Researcher: The target is a YbjN domain-containing protein from Gleimia hominis: MSDLTVTFDRVKAAAQRLKWDFDVAEGEETLIAGFEDAFVTVPFQPEVLTCVTFDPNTAVPMDQFDAVAAWANQWNTTCLYGNAYAKVNEHAGNVALVTSAGVPIHEGATDAQLDSWLLTIVGACVHACAEFRAHRQAE

The starting design is a 74-residue minibinder: EINLINTFKRMREKYPDPEERGEVYVQFVEFLLDALGIEDESVTLIYEDSKGNVYVVRVLMTELREFLRRIARE

Computed backbone of the complex, before any changes:
């Protein structure tokens, strides 16, 4: 029986097949990449492959936390995949929109599935960031 | 060790003003460390300056912001 176990090496290979320019935090088994104005992390774990995304241009003062959280809550009621939330950066003293999506991988994946899943979770997160950025600009 | 060579290269292209870029470096790296769950006293970063020189540097968390702002000028 073929071994379809998803490993971090296979996730890196998927990003290479997709022709991404990416960095690696090897000890944390995480991909780091940029798409448009957003920065993407893809932490690997044996059970789940996750995308967590941040756009530094959307960071706002702390007194705007409720506004960011409200947008995120509204977004989450209509999105089909992934989620958004307001995240406090305690050291910087600001708030940003963070988006995340994940896919369970414990049962394994073919290369085609892994490529598709990676595109899907990153695409969902980048799209949500782009919509929030457009919302901010319309204000 | 966290490799940021390609990421910082992209940031130099997108944020040519060193002061603005320094703040982007700070916000991004702090986001990254939070996402990775790193609470250590220091972090080792791999990065490349604008001339293509590659560095491997252990940076104390208490000095991280000033370090990132400084290398944004390089």
């Amino acid at each position: 029986m073929s071994d379809l176990t998803v490993t971090f090496d296979r996730v890196k290979a998927a990003a290479q097949r997709l022709k991404w320019d990416f960095d690696v935090a090897e000890g944390e088994e995480t991909l780091i990449a940029g798409f448009e104005d957003a920065f993407v992390t893809v932490p690997f774990q044996p059970e789940v492959l996750t995308c967590v995304t941040f756009d530094p241009n959307t960071a706002v003062p702390m007194d705007q936390f409720d506004a960011v959280a409200a947008w995120a809550n509204q977004w989450n009621t209509t999105c089909l995949y992934g989620n958004a939330y307001a995240k406090v950066n305690e050291h910087a003293g600001n708030v940003a929109l963070v988006t995340s999506a994940g896919v369970p991988i414990h049962e394994g994946a073919t290369d085609a599935q892994l490529d598709s899943w990676l595109l899907t979770i990153v695409g969902a997160c980048v799209h949500a960031c782009a919509e929030f950025r457009a919302h901010r600009q319309a204000e | 060790e966290i490799n940021l060579i390609n990421t910082f290269k992209r940031m130099r292209e997108k944020y040519p003003d060193p002061e603005e870029r320094g703040e982007v470096y700070v916000q991004f790296v702090e986001f990254l460390l939070d996402a990775l769950g790193i609470e250590d006293e220091s972090v080792t970063l791999i990065y490349e300056d604008s001339k293509g020189n590659v560095y491997v540097v252990r940076v104390l968390m208490t000095e991280l912001r000033e370090f990132l702002r400084r290398i944004a000028r390089e």

How does it sit?

Modeller: All the structures and binding effects here are computed, not measured. The binder's N-terminus and first helix meet the target's strand around D23 and reach toward its E36–D37 loop. The second helix lies across target I32, F39 and F54, and the third touches target H91. Each round edits the parent, the best design so far.

Researcher: Take T7K. Binder T7, in the first helix, hydrogen-bonds to target D23 and rests against F39. Does the edit tend to improve or spoil binding?

Modeller: It is predicted to spoil it badly, leaving no reliable bound arrangement. Lysine could pair with aspartate in principle, but probably cannot replace a compact hydroxyl group here.

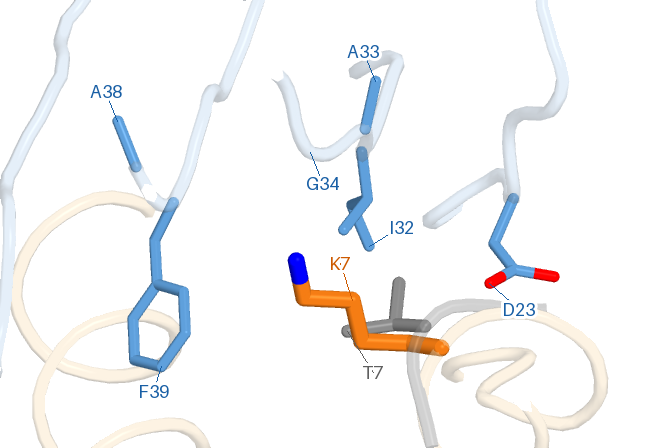
T7K near target D23 and F39, with the old side chain gray, the new one orange and target residues blue. Only one of the repeated predictions is pictured each time, with dashes for its possible hydrogen bonds; the text goes by what most predictions agree on, which may be fewer bonds.

Researcher: Binder N3, in the N-terminal loop, touches target D23 and forms a backbone hydrogen bond with V24. Is the interaction likely to be reinforced by N3S?

Modeller: Yes, greatly, the predictions say. Serine keeps both contacts and adds a hydrogen bond to D23, whose carboxylate probably suits a short hydroxyl donor. N3S joins the parent.

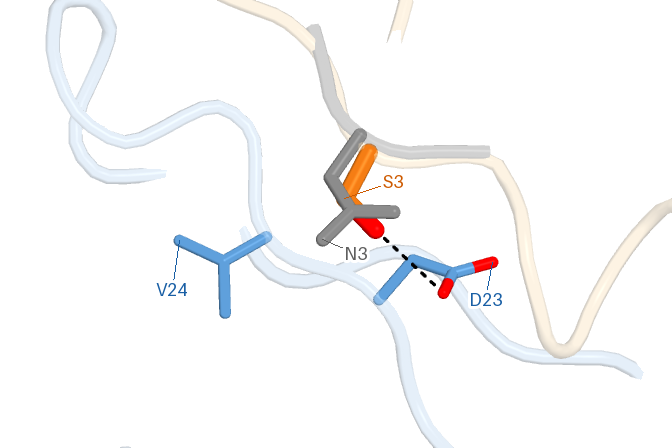
N3S with target D23 and V24.

Researcher: Binder L32, in the second helix, leans on target I32. If L32F were built, would it beat the parent?

Modeller: Probably not; it is predicted to fall short. The ring reaches target A25, T30 and T41 as well as I32, so lost contact isn't the explanation. It may crowd the site.

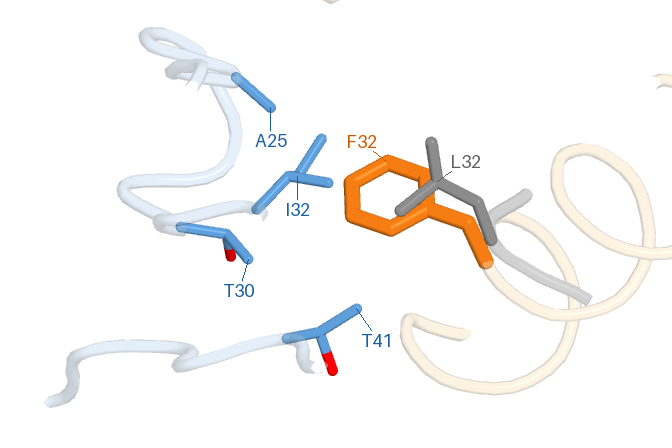
L32F among target A25, T30, I32 and T41.

Researcher: Binder I2 sits against target A25. Does I2L help or hurt?

Modeller: It hurts considerably in the model. Leucine still meets A25, but binder S3 loses its hydrogen bonds to target D23 and V24. Isoleucine's branching near the backbone may keep this segment aligned with the target strand.

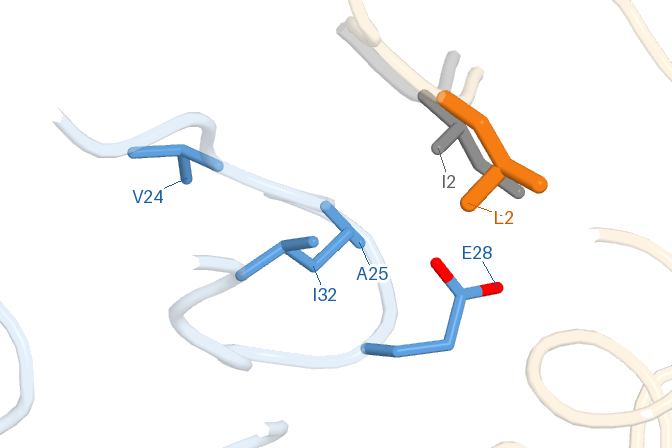
I2L near target V24, A25 and E28.

Researcher: Binder M11, in the first helix, contacts target F39. Would M11P strengthen the interaction?

Modeller: No, it is expected to undermine it severely. Proline still touches F39, but binder R10 loses contact with target G34. Lacking a backbone NH, proline probably distorts the helix.

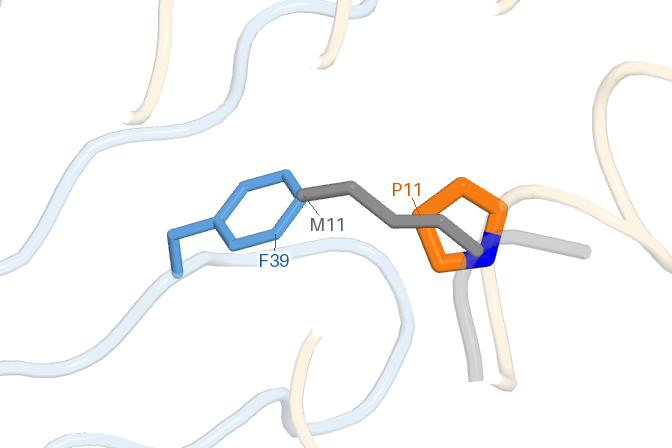
M11P beside target F39.

Researcher: Binder Q27, in the second helix, only grazes target F54, P56 and their neighbours. Would Q27M outperform the parent?

Modeller: Probably not; they are predicted to be about even. Methionine settles against F54 and P56, apparently an equivalent fit for another flexible chain of similar length. Q27 stays.

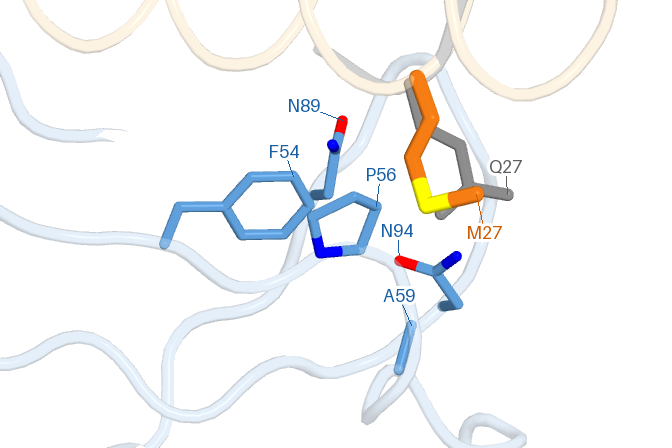
Q27M near target F54 and P56.

Researcher: Next door, binder F28 lies against target I32 and F39. Does F28S improve binding or spoil it?

Modeller: The prediction is far worse, with no convincing complex. A small polar serine presumably leaves that hydrophobic patch uncovered.

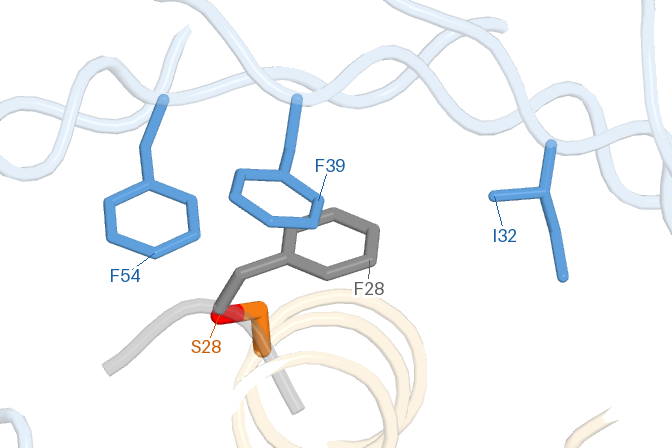
F28S with target I32, F39 and F54.

Researcher: Binder N6, in the first helix, touches target D21 and F22 and hydrogen-bonds to D23 and the F22 backbone. Is N6H likely to reinforce the interaction?

Modeller: Yes, the model favors it. Histidine keeps only the backbone hydrogen bond to D23, but lies against D21, F22 and D23. The ring's broad contact may outweigh the lost bonds. N6H carries forward.

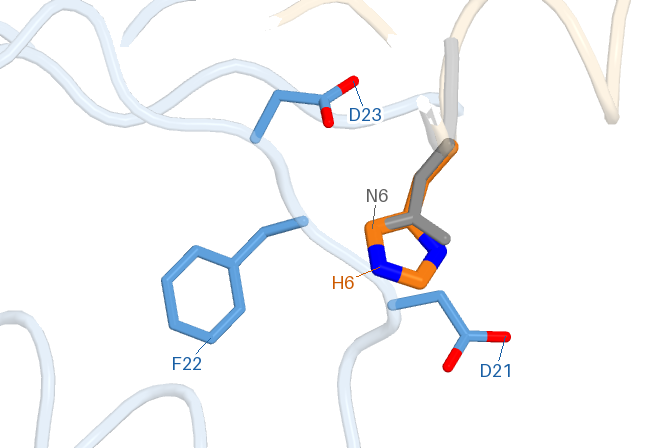
N6H with target D21, F22 and D23.

Researcher: Binder L36, in the second helix, contacts target E28 and T30. Would an L36F variant beat the parent?

Modeller: Most likely, yes, going by the prediction. Phenylalanine keeps both contacts and extends to target A25, so there seems to be room for a larger nonpolar surface. The parent now carries N3S/N6H/L36F.

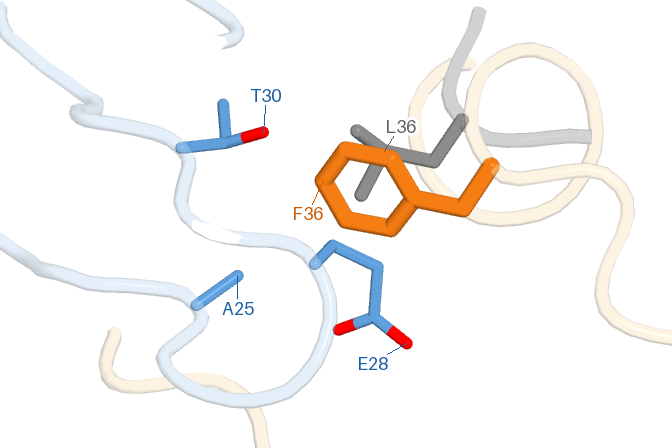
L36F with target A25, E28 and T30.

Researcher: In this parent, binder Q27 rests on target F54 and A92. Does Q27H help or harm binding?

Modeller: It is predicted to do serious harm, and no dependable pose emerges. A rigid ring may not fit where flexible glutamine and methionine did.

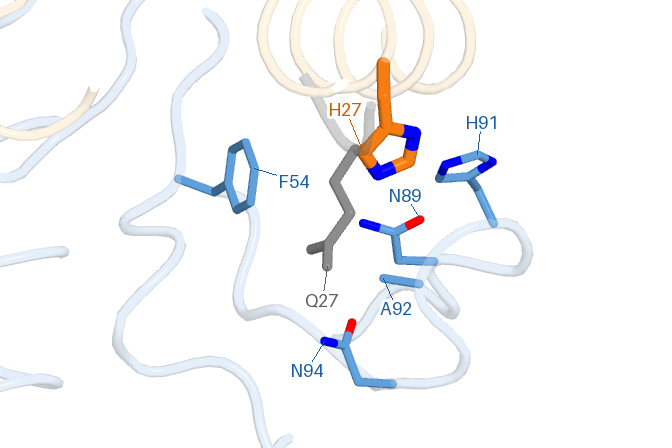
Q27H near target F54, H91 and A92.

Researcher: Binder R10, in the first helix, touches target G34 and F39 and hydrogen-bonds to the E36 backbone. Would R10Y strengthen the interaction?

Modeller: No, the computed interaction is much weaker. Tyrosine keeps G34 and F39 and bonds to the target's D37 backbone instead. Losing a positive charge beside that acidic loop is a plausible cause.

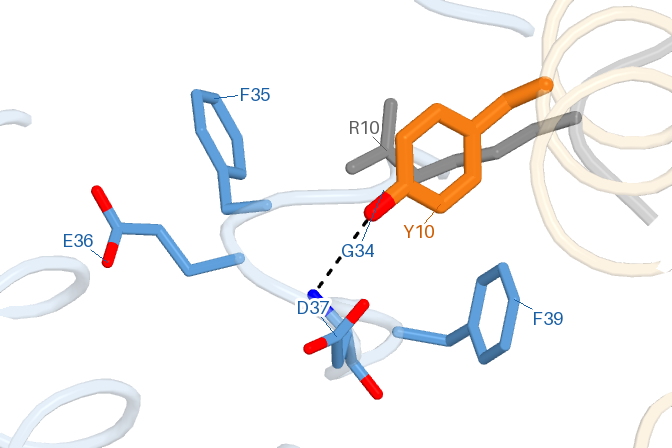
R10Y near target G34, E36, D37 and F39.

Researcher: Binder L4, in the N-terminal loop, just brushes target D23 and I32. Would L4Y bind better than the parent?

Modeller: Probably not; it is predicted to fall far short. Tyrosine only skims D23, so its own contacts explain little. Elsewhere, binder R10, Y15 and Q27 lose contact with target F39, P56 and F54 respectively, suggesting the binder shifts.

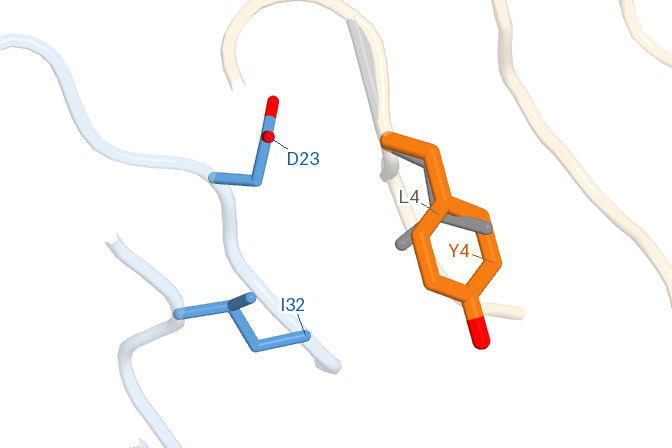
L4Y near target D23 and I32.

Researcher: Binder R65, in the third helix, lies against target H91 and hydrogen-bonds to it. Does R65K improve or spoil binding?

Modeller: It seems to do neither in the predictions. Lysine hardly reaches H91, which suggests that contact contributes little. The parent keeps R65.

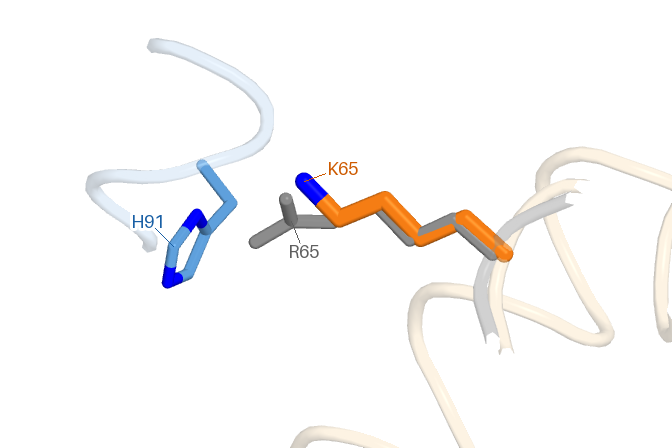
R65K beside target H91.

Researcher: Binder F36 covers target A25, E28 and T30. Is the interaction likely to be reinforced by F36I?

Modeller: No, the model has it weakened. Isoleucine keeps E28 and T30 but misses A25, as leucine did, supporting the idea that the ring's reach matters.

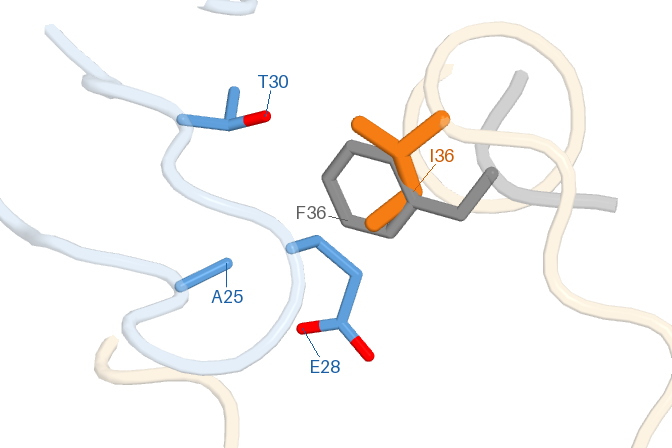
F36I with target A25, E28 and T30.

Researcher: Binder S3 hydrogen-bonds to target D23 and the V24 backbone. If S3P were built, would it beat the parent?

Modeller: Probably not; predicted binding drops sharply. Proline touches target D23, V24 and A25 but makes neither hydrogen bond, likely because it has no hydroxyl or backbone NH to donate. Binder K14 also loses its salt bridge with target D37.

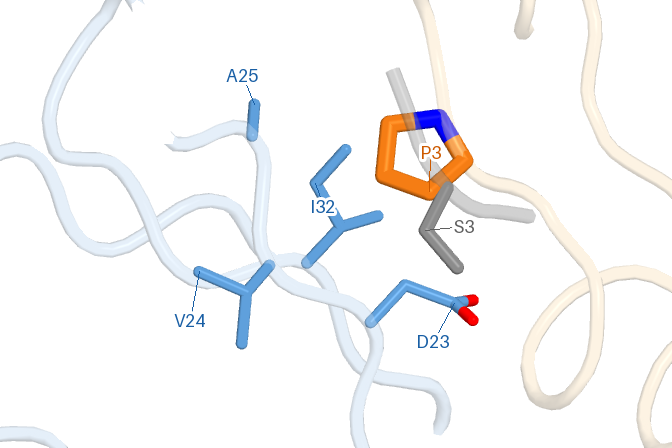
S3P with target D23, V24 and A25.

Researcher: Binder Q27 still sits on target F54 and A92. Does Q27I tend to improve or spoil binding?

Modeller: It is predicted to spoil it badly, with no trustworthy placement on the target. Since methionine was tolerated in an earlier parent, shape seems a likelier problem than hydrophobicity: isoleucine, like histidine, is bulky close to the backbone.

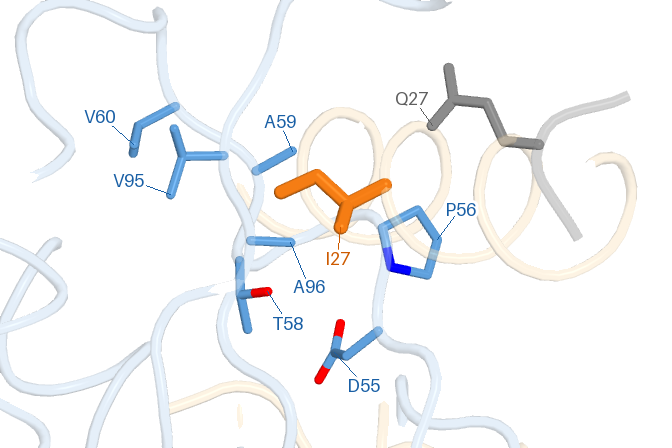
Q27I overlaid on the parent's pose, near target D55, P56 and A59.

Researcher: Which design comes out best overall?

Modeller: N3S/N6H/L36F, predicted to bind far better than the start, with a confidently modelled interface: EISLIHTFKRMREKYPDPEERGEVYVQFVEFLLDAFGIEDESVTLIYEDSKGNVYVVRVLMTELREFLRRIARE

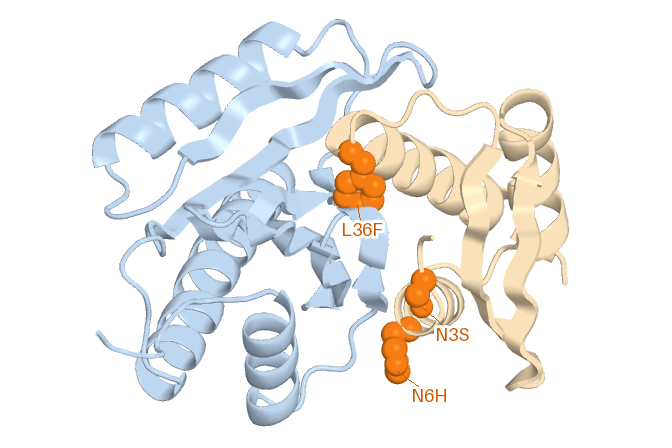
The final complex, target pale blue and binder pale orange, with side chains that differ from the start as orange spheres.

Researcher: What does this target want from a binder?

Modeller: The predictions favor small hydroxyl side chains at binder positions 3 and 7, hydrogen-bonding to target D23, with histidine at 6 alongside. Isoleucine at 2 appears to support the backbone pairing with target V24. Arginine at 10 suits the target's acidic E36–D37 loop, where binder K14 also forms a salt bridge.

On the hydrophobic face, they favor binder M11 against target F39, binder F28 over target I32, F39 and F54, and a ring at binder 36 reaching target A25. Binder position 27 seems to need a slim, flexible chain, while 65 accepts arginine or lysine.

They argue against proline at binder 3 or 11, lysine at 7, serine at 28, histidine or isoleucine at 27, and aromatic replacements at 4, 10 or 32. Touching more of the target does not by itself improve predicted binding.